Editing a Helical Minibinder Against MecI

The starting design is a three-helix minibinder of 64 residues, set against a mostly helical surface of the methicillin resistance regulatory protein MecI from Pirellulaceae.

Target sequence: MPKKKTGKTPNPIPTIGAEEMAIFQFIQQKSAATVREVADHFADHGKARTTVLTVMDRLRSKGLLSRKKVGASFQYQPCVEPSVVIQSMVKDFVRRVLGGSISPFTAYMSQSGEMTESEIQELKKVVAELEQKQIDSKANS

Starting binder sequence: MSFDEYERFRDEVLSKGGSRVAMRKLLKYLRAVRDGEVLSEEERREFEYILFIVEEEYEERARQ

Predicted structure:
Amino acid sequence: MPKKKTGKTPNPIPTIGAEEMAIFQFIQQKSAATVREVADHFADHGKARTTVLTVMDRLRSKGLLSRKKVGASFQYQPCVEPSVVIQSMVKDFVRRVLGGSISPFTAYMSQSGEMTESEIQELKKVVAELEQKQIDSKANS
Amino acid sequence: MSFDEYERFRDEVLSKGGSRVAMRKLLKYLRAVRDGEVLSEEERREFEYILFIVEEEYEERARQ
Repeated sequence: MPKKKTGKTPNPIPTIGAEEMAIFQFIQQKSAATVREVADHFADHGKARTTVLTVMDRLRSKGLLSRKKVGASFQYQPCVEPSVVIQSMVKDFVRRVLGGSISPFTAYMSQSGEMTESEIQELKKVVAELEQKQIDSKANS
Repeated sequence: MSFDEYERFRDEVLSKGGSRVAMRKLLKYLRAVRDGEVLSEEERREFEYILFIVEEEYEERARQ
């Protein structure tokens, strides 16, 4: 009967976009960074400092970064382990493949000659095996 | 891998021919995860980018 007091179940790692990925990976590599440090690094790629700040705060709200005040500025650092990030992304990918949602993409790759039929079948096999490992892991928890 | 090298890789994947390289690497990394292998920092960043690109392409095609 009550069907909404919890509007969402927290996902360990939410989906992130291309700009977020690039900035997150840079901060991971540095272990910590200020907005200025990130903006200086990406200046040659046309990103304004205000855009960098917005993306870094979005990563923080998504639970991927935390920040602390160091002097007059905030220093942002990762707050999830890299292995957790990659496992979550694989889990999302497996879910999309098993839902049949990748078929238009794989059909295009097959028609264009980008993937052979054998490679497509191997992809589906590996995904099914990964999905089975996730089910077994859940059963043992 | 430097950031410039990483961006060239992304551009290659989004253009002709690079999709084949990206898909073969996708299979390599998925097998590594299946087998419990630990990826290097460079391999992890590459794999994350490949997963993102494939997922973005899929979402675009599914909506259009």

All structures and outcomes here are computed predictions, plausible but unconfirmed by measurement.

Helices 2 and 3 of the binder supply most of the interface. On helix 2, M23, L27 and L30 meet a nonpolar surface that includes target F93, M109 and L123, while R24, R31 and R34 form salt bridges with target E119, E122 and E129. On helix 3, F47 and L51 cover target I86, M89 and V90, and E48 hydrogen-bonds to target Q25. Helix 1 contributes F3, which rests against target A22 and F42. Each step is compared with the baseline, the best design so far.

Step 1. R31S, on helix 2, leaves computed binding about level. The arginine lies along target E122 and pairs with its charge, whereas serine only grazes target V126. This salt bridge appears dispensable, as often happens when water can solvate both partners. The starting design remains the baseline.

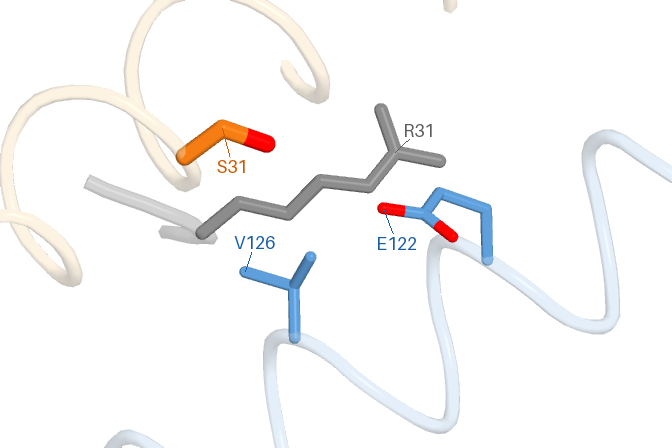
R31S beside target E122 and V126, with the old side chain gray, the new one orange and target residues blue. Here and below, any dashes link polar atoms that lie close in one sampled model; only those that persist from model to model count as bonds in the text.

Step 2. M23A and Y58L together make no appreciable difference to the score. On helix 2, alanine keeps the methionine's contact with target M115 but cannot reach F105 or M109. On helix 3, leucine gives up the tyrosine's hydrogen bond to the backbone of target S101 and settles against target F105. That new nonpolar contact may offset the losses. Neither edit is kept.

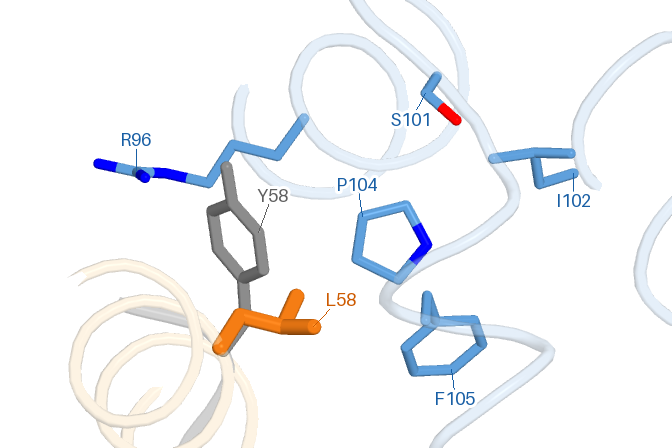
Y58L with target R96, S101, I102, P104 and F105.

Step 3. F52H and V54L, both on helix 3, give a predicted loss. The phenylalanine lies over target I16, G17 and A18, but the more polar histidine finds no lasting partner. Position 54 moves from target F105 to F93, and the binder shifts, pulling its F3 away from target A22 and F42. Either edit could be responsible, and both are dropped.

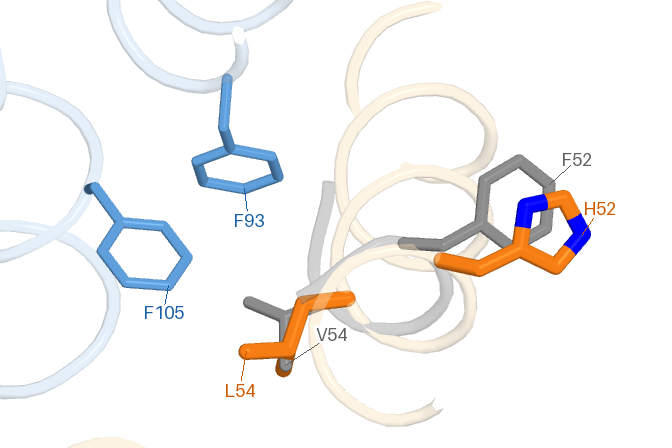
F52H and V54L near target F93 and F105, with the old binder laid onto the new pose.

Step 4. With F47W and V54T, computed binding goes down sharply. In the baseline, these helix 3 residues meet nonpolar side chains: F47 touches target I86 and V90, and V54 touches target F105. The variant cannot be placed reliably, so its contacts are unknown. Crowding by tryptophan and burial of the threonine hydroxyl are both possible causes. The baseline stands.

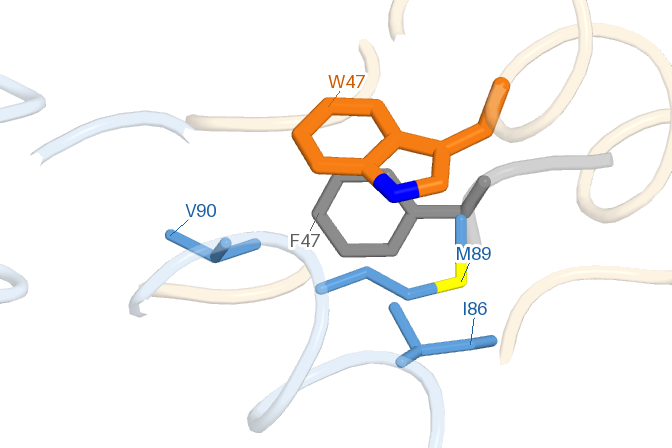
F47W with target I86, M89 and V90.

Step 5. F3L, on helix 1, is roughly equal to the baseline by the score. Leucine holds no consistent contact where the ring met target A22 and F42, which suggests that this part of helix 1 contributes little in the present pose. The edit is not carried forward.

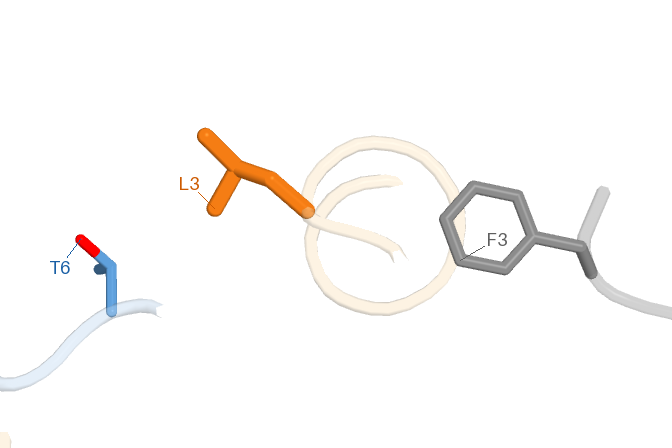
F3L and target T6, with the old binder laid onto the new pose.

Step 6. G36F and R61V bring a large predicted loss. Binder G36 sits in a loop at the fringe of target K133, and R61, on helix 3, leans on target Y108. No dependable pose emerges for the variant. The loop may need glycine's flexibility, or the short, branched valine may suit the helix poorly. Both edits are discarded.

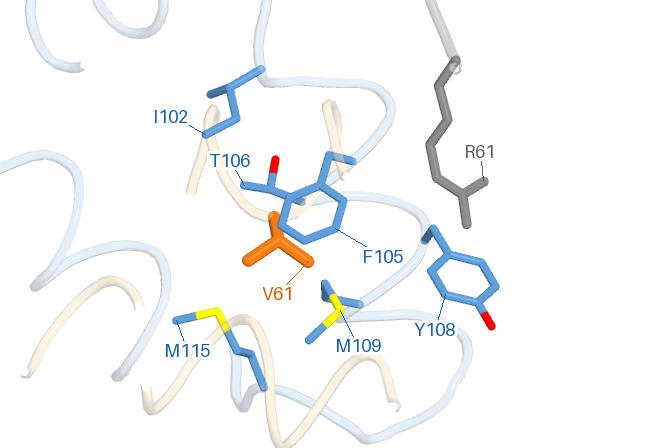
R61V near target F105, Y108 and M109, with the variant laid onto the earlier pose.

Step 7. R20K with L27P, both on helix 2, is inferior by the score. Lysine stays against target E114, but the backbone hydrogen bond there is lost. Proline only brushes target E122, where leucine reached E119, E122 and L123. Lacking an amide hydrogen, proline tends to disrupt helices and is the likelier cause, although the pair does not isolate it. Neither is retained.

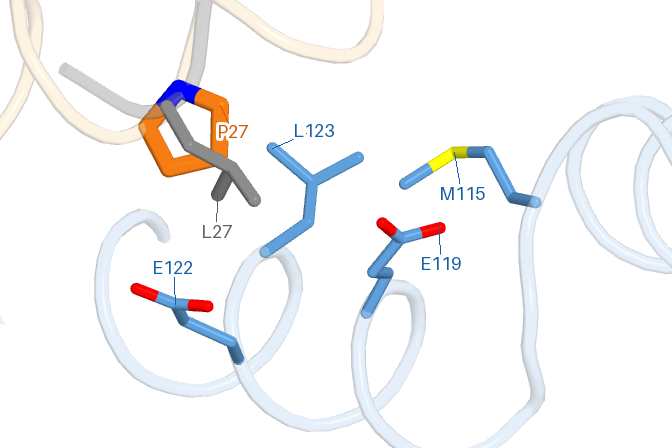
L27P with target M115, E119, E122 and L123.

Step 8. S19G, on helix 2, gives a predicted gain. Serine sits against target M109 and E114, and glycine hardly reaches them. Elsewhere, binder Y58 gains contact with target Y108, while binder R45 leaves target Q25. Removing the side chain may let the helices settle more comfortably, but the contacts offer no clear explanation. The S19G design becomes the baseline.

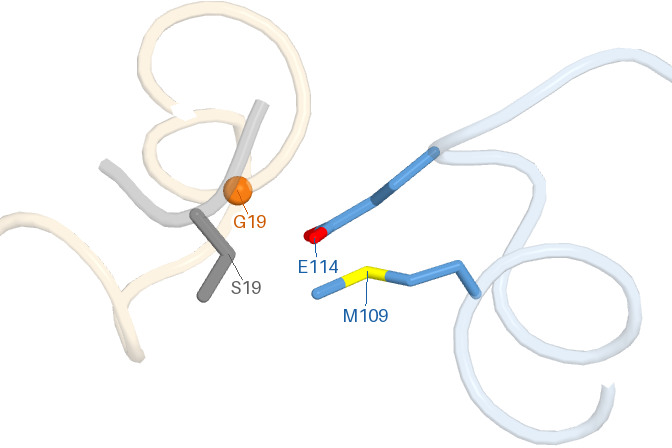
S19G with target M109 and E114.

Step 9. L27Y sends computed binding down. Leucine touches target E122 and L123, whereas tyrosine keeps only L123. Binder R20 gains a salt bridge to target E119, but binder E59 loses one to target R96. The large, rigid ring probably fits this site less well than leucine, which stays.

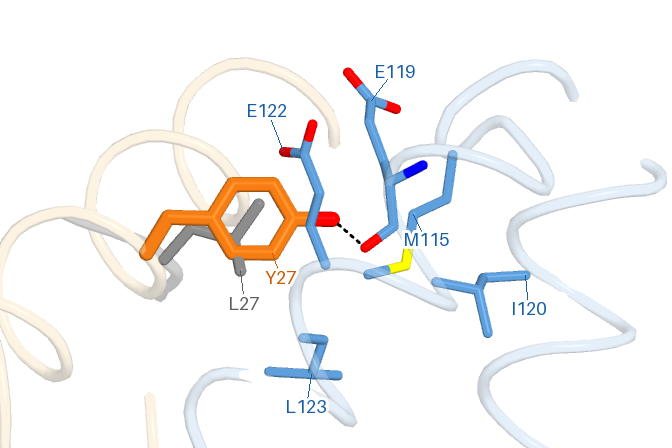
L27Y with target M115, E119, I120, E122 and L123.

Step 10. D35L with E48D is far inferior by the score. Binder D35, at the end of helix 2, only skims target K133. Binder E48 is more involved, lying along target I86 and M89 while hydrogen-bonding to target Q25. Aspartate has the same charge but is one methylene shorter, so it may be unable to do both jobs. The variant's placement is too uncertain to confirm this, and both edits are set aside.

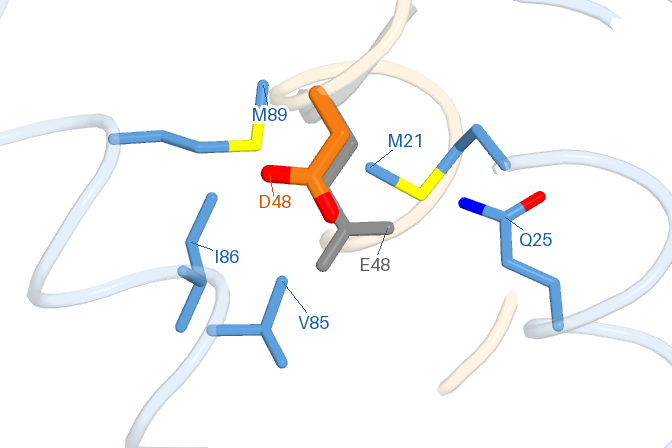
E48D near target Q25, I86 and M89, with the variant laid onto the earlier pose.

Step 11. With S2W and Y49F, computed binding goes up. At the start of helix 1, serine's glancing contacts give way to a broad tryptophan ring across target A18, M21, A22 and Q25. On helix 3, tyrosine had only grazed target Q25, and phenylalanine has no stable partner. The added nonpolar surface may help, as may removal of the tyrosine hydroxyl, but their effects are not separated. Both edits join S19G in the baseline.

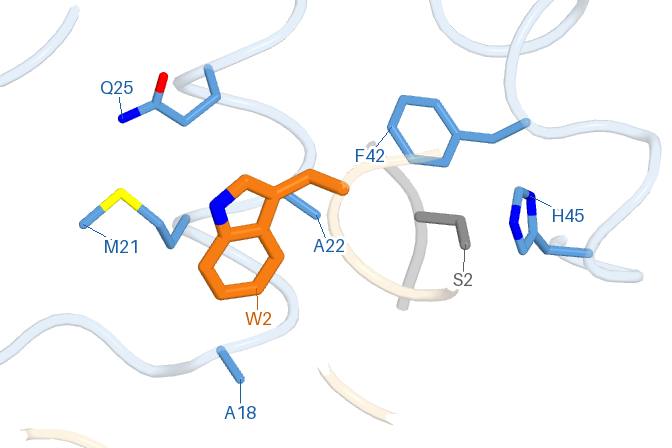
S2W with target A18, M21, A22, Q25, F42 and H45.

Step 12. F52D and E56D, on helix 3, produce a predicted loss. The phenylalanine covers target G17, A18, M21 and M89, a patch that aspartate scarcely reaches. Position 56 stays marginally in touch with target A18. A charge beside nonpolar groups is probably costly, and aspartate also favors helices less than either residue it replaces. The baseline is unchanged.

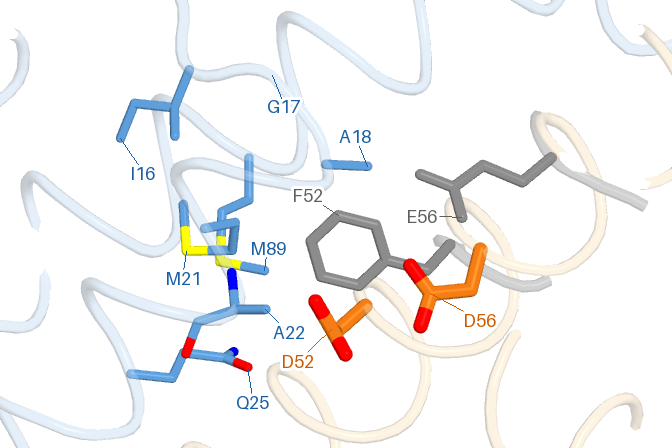
F52D and E56D near target G17, A18, M21 and M89.

Step 13. W2S and F52A yield a large predicted gain. The restored serine makes no persistent contact, while alanine stays against target G17 and M21. The binder shifts, and its F3 now meets target Q25, F26 and Q29. A small nonpolar residue at position 52 plausibly allows this new seating, though removing the tryptophan may also contribute. The new baseline carries S19G, Y49F and F52A.

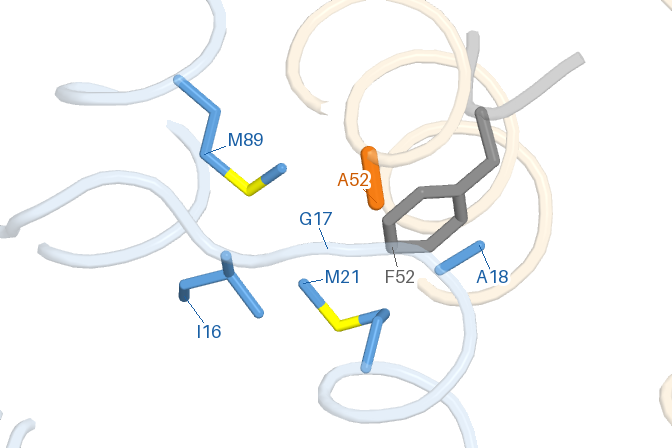
F52A with target I16, G17, A18, M21 and M89.

Step 14. R20L and L51V drive computed binding steeply down. Leucine at position 20 touches target E114 and M115, but cannot reproduce arginine's hydrogen bond to the E114 backbone or its salt bridge with target E119. Valine at position 51 keeps target M89 and loses V90 and F93. The pose moves, and binder F3 leaves its site around target F26. Either edit could account for the loss, and neither is kept.

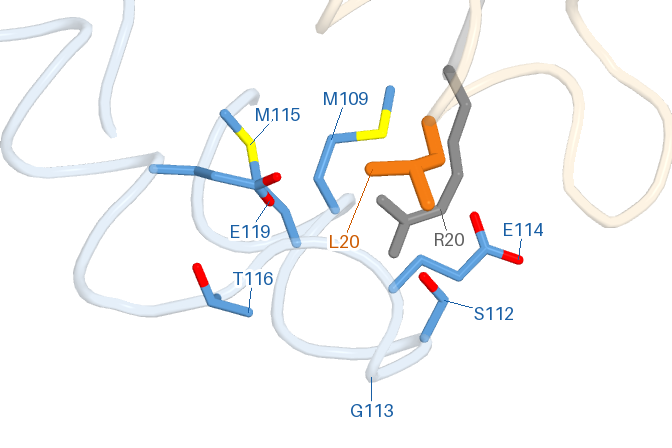
R20L near target E114, M115 and E119.

Step 15. R44A with L51N, both on helix 3, proves markedly inferior by the score. Alanine retains target I86 but loses P82, and asparagine retains only target M89. The binder again shifts, displacing its F3. The resemblance to step 14 suggests that leucine's nonpolar reach to target V90 and F93 helps hold the pose. The baseline stays.

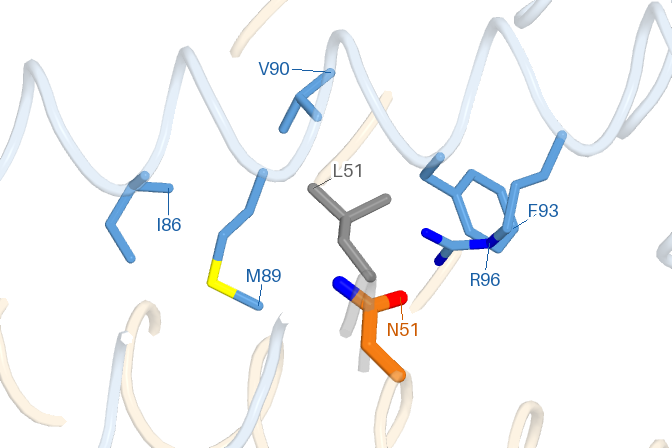
L51N with target I86, M89, V90, F93 and R96.

Step 16. For L26V and Y58Q, the predicted loss is large. On helix 2, valine falls short of target F93, which leucine reached. Glutamine meets target P104 in place of the tyrosine's R96 and S101, and binder F3 again loses its site. Leucine was tolerated at position 58 in step 2, in an earlier pose, so the cause may be glutamine's polarity or the shorter residue at 26. Both edits are dropped.

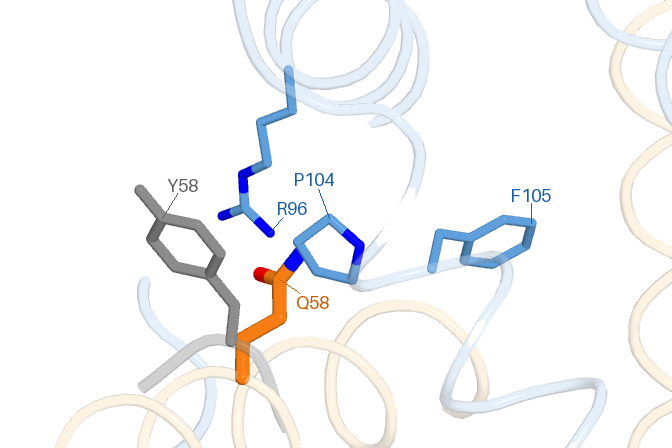
Y58Q near target R96, P104 and F105, with the old binder laid onto the new pose.

Step 17. After K16Q and R45T, computed binding goes down substantially. Binder position 16, in a loop, has no regular target contact in either form. On helix 3, threonine preserves the contacts with target Q25 but loses arginine's hydrogen bond to target Q29. Binder R10 also leaves target A22, and binder E56 loses its hydrogen bond to the backbone of target A18. The long arginine may steady this end of the interface, though a loop effect is possible. Neither edit is adopted.

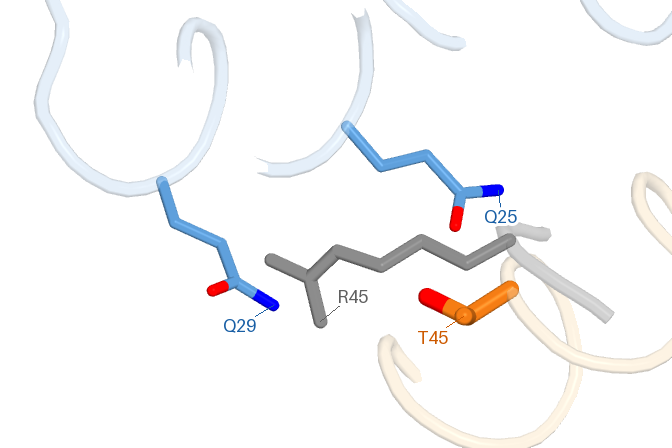
R45T with target Q25 and Q29.

Step 18. R20N and R31Y, on helix 2, result in a large predicted loss. Position 20 still makes a hydrogen bond with target E114, and tyrosine still lies against target E122 and V126, but the salt bridges to target E119 and E122 both disappear. Step 1 found the latter dispensable in the starting design, which points tentatively to R20 or to the combined loss of positive charge. The baseline is retained.

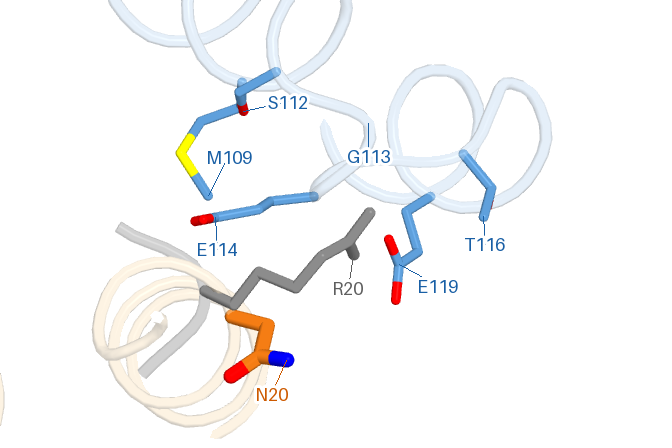
R20N near target G113, E114 and E119.

The best design overall comes from step 13. It carries S19G, Y49F and F52A, is far superior to the start by the score, and has a confidently predicted interface.

Final binder sequence: MSFDEYERFRDEVLSKGGGRVAMRKLLKYLRAVRDGEVLSEEERREFEFILAIVEEEYEERARQ

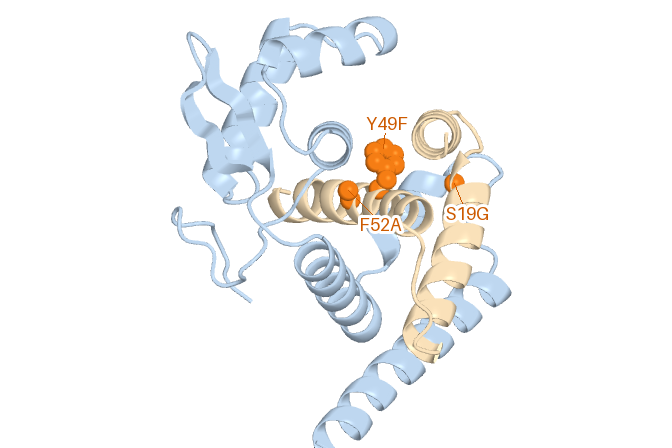
The final complex, with the target pale blue, the binder pale orange and side chains that differ from the start as orange spheres.

Against this target, the predictions favor a nonpolar core with long polar side chains at its rim. Binder F47, L51 and V54 cover target I86, M89, V90, F93 and F105, while binder leucines 26, 27 and 30 extend the core across target F93 and L123. At the rim, the favored binder residues are arginine at 20 for target E114 and E119, arginine at 45 for target Q29, and glutamate at 48 for target Q25. Most of this evidence comes from paired edits, so the individual assignments are inferences.

The predictions also favor small residues at two close approaches: glycine at binder position 19 and, with less certain individual credit, alanine at 52. In the resulting pose, binder F49 lies against target A18 and M21, and binder F3 reaches target F26. The changes to avoid in the binder appear to be shorter or polar core residues, larger rings at 27 or 47, proline within helix 2, polar groups at 52, and loss of the positive charge facing target E119.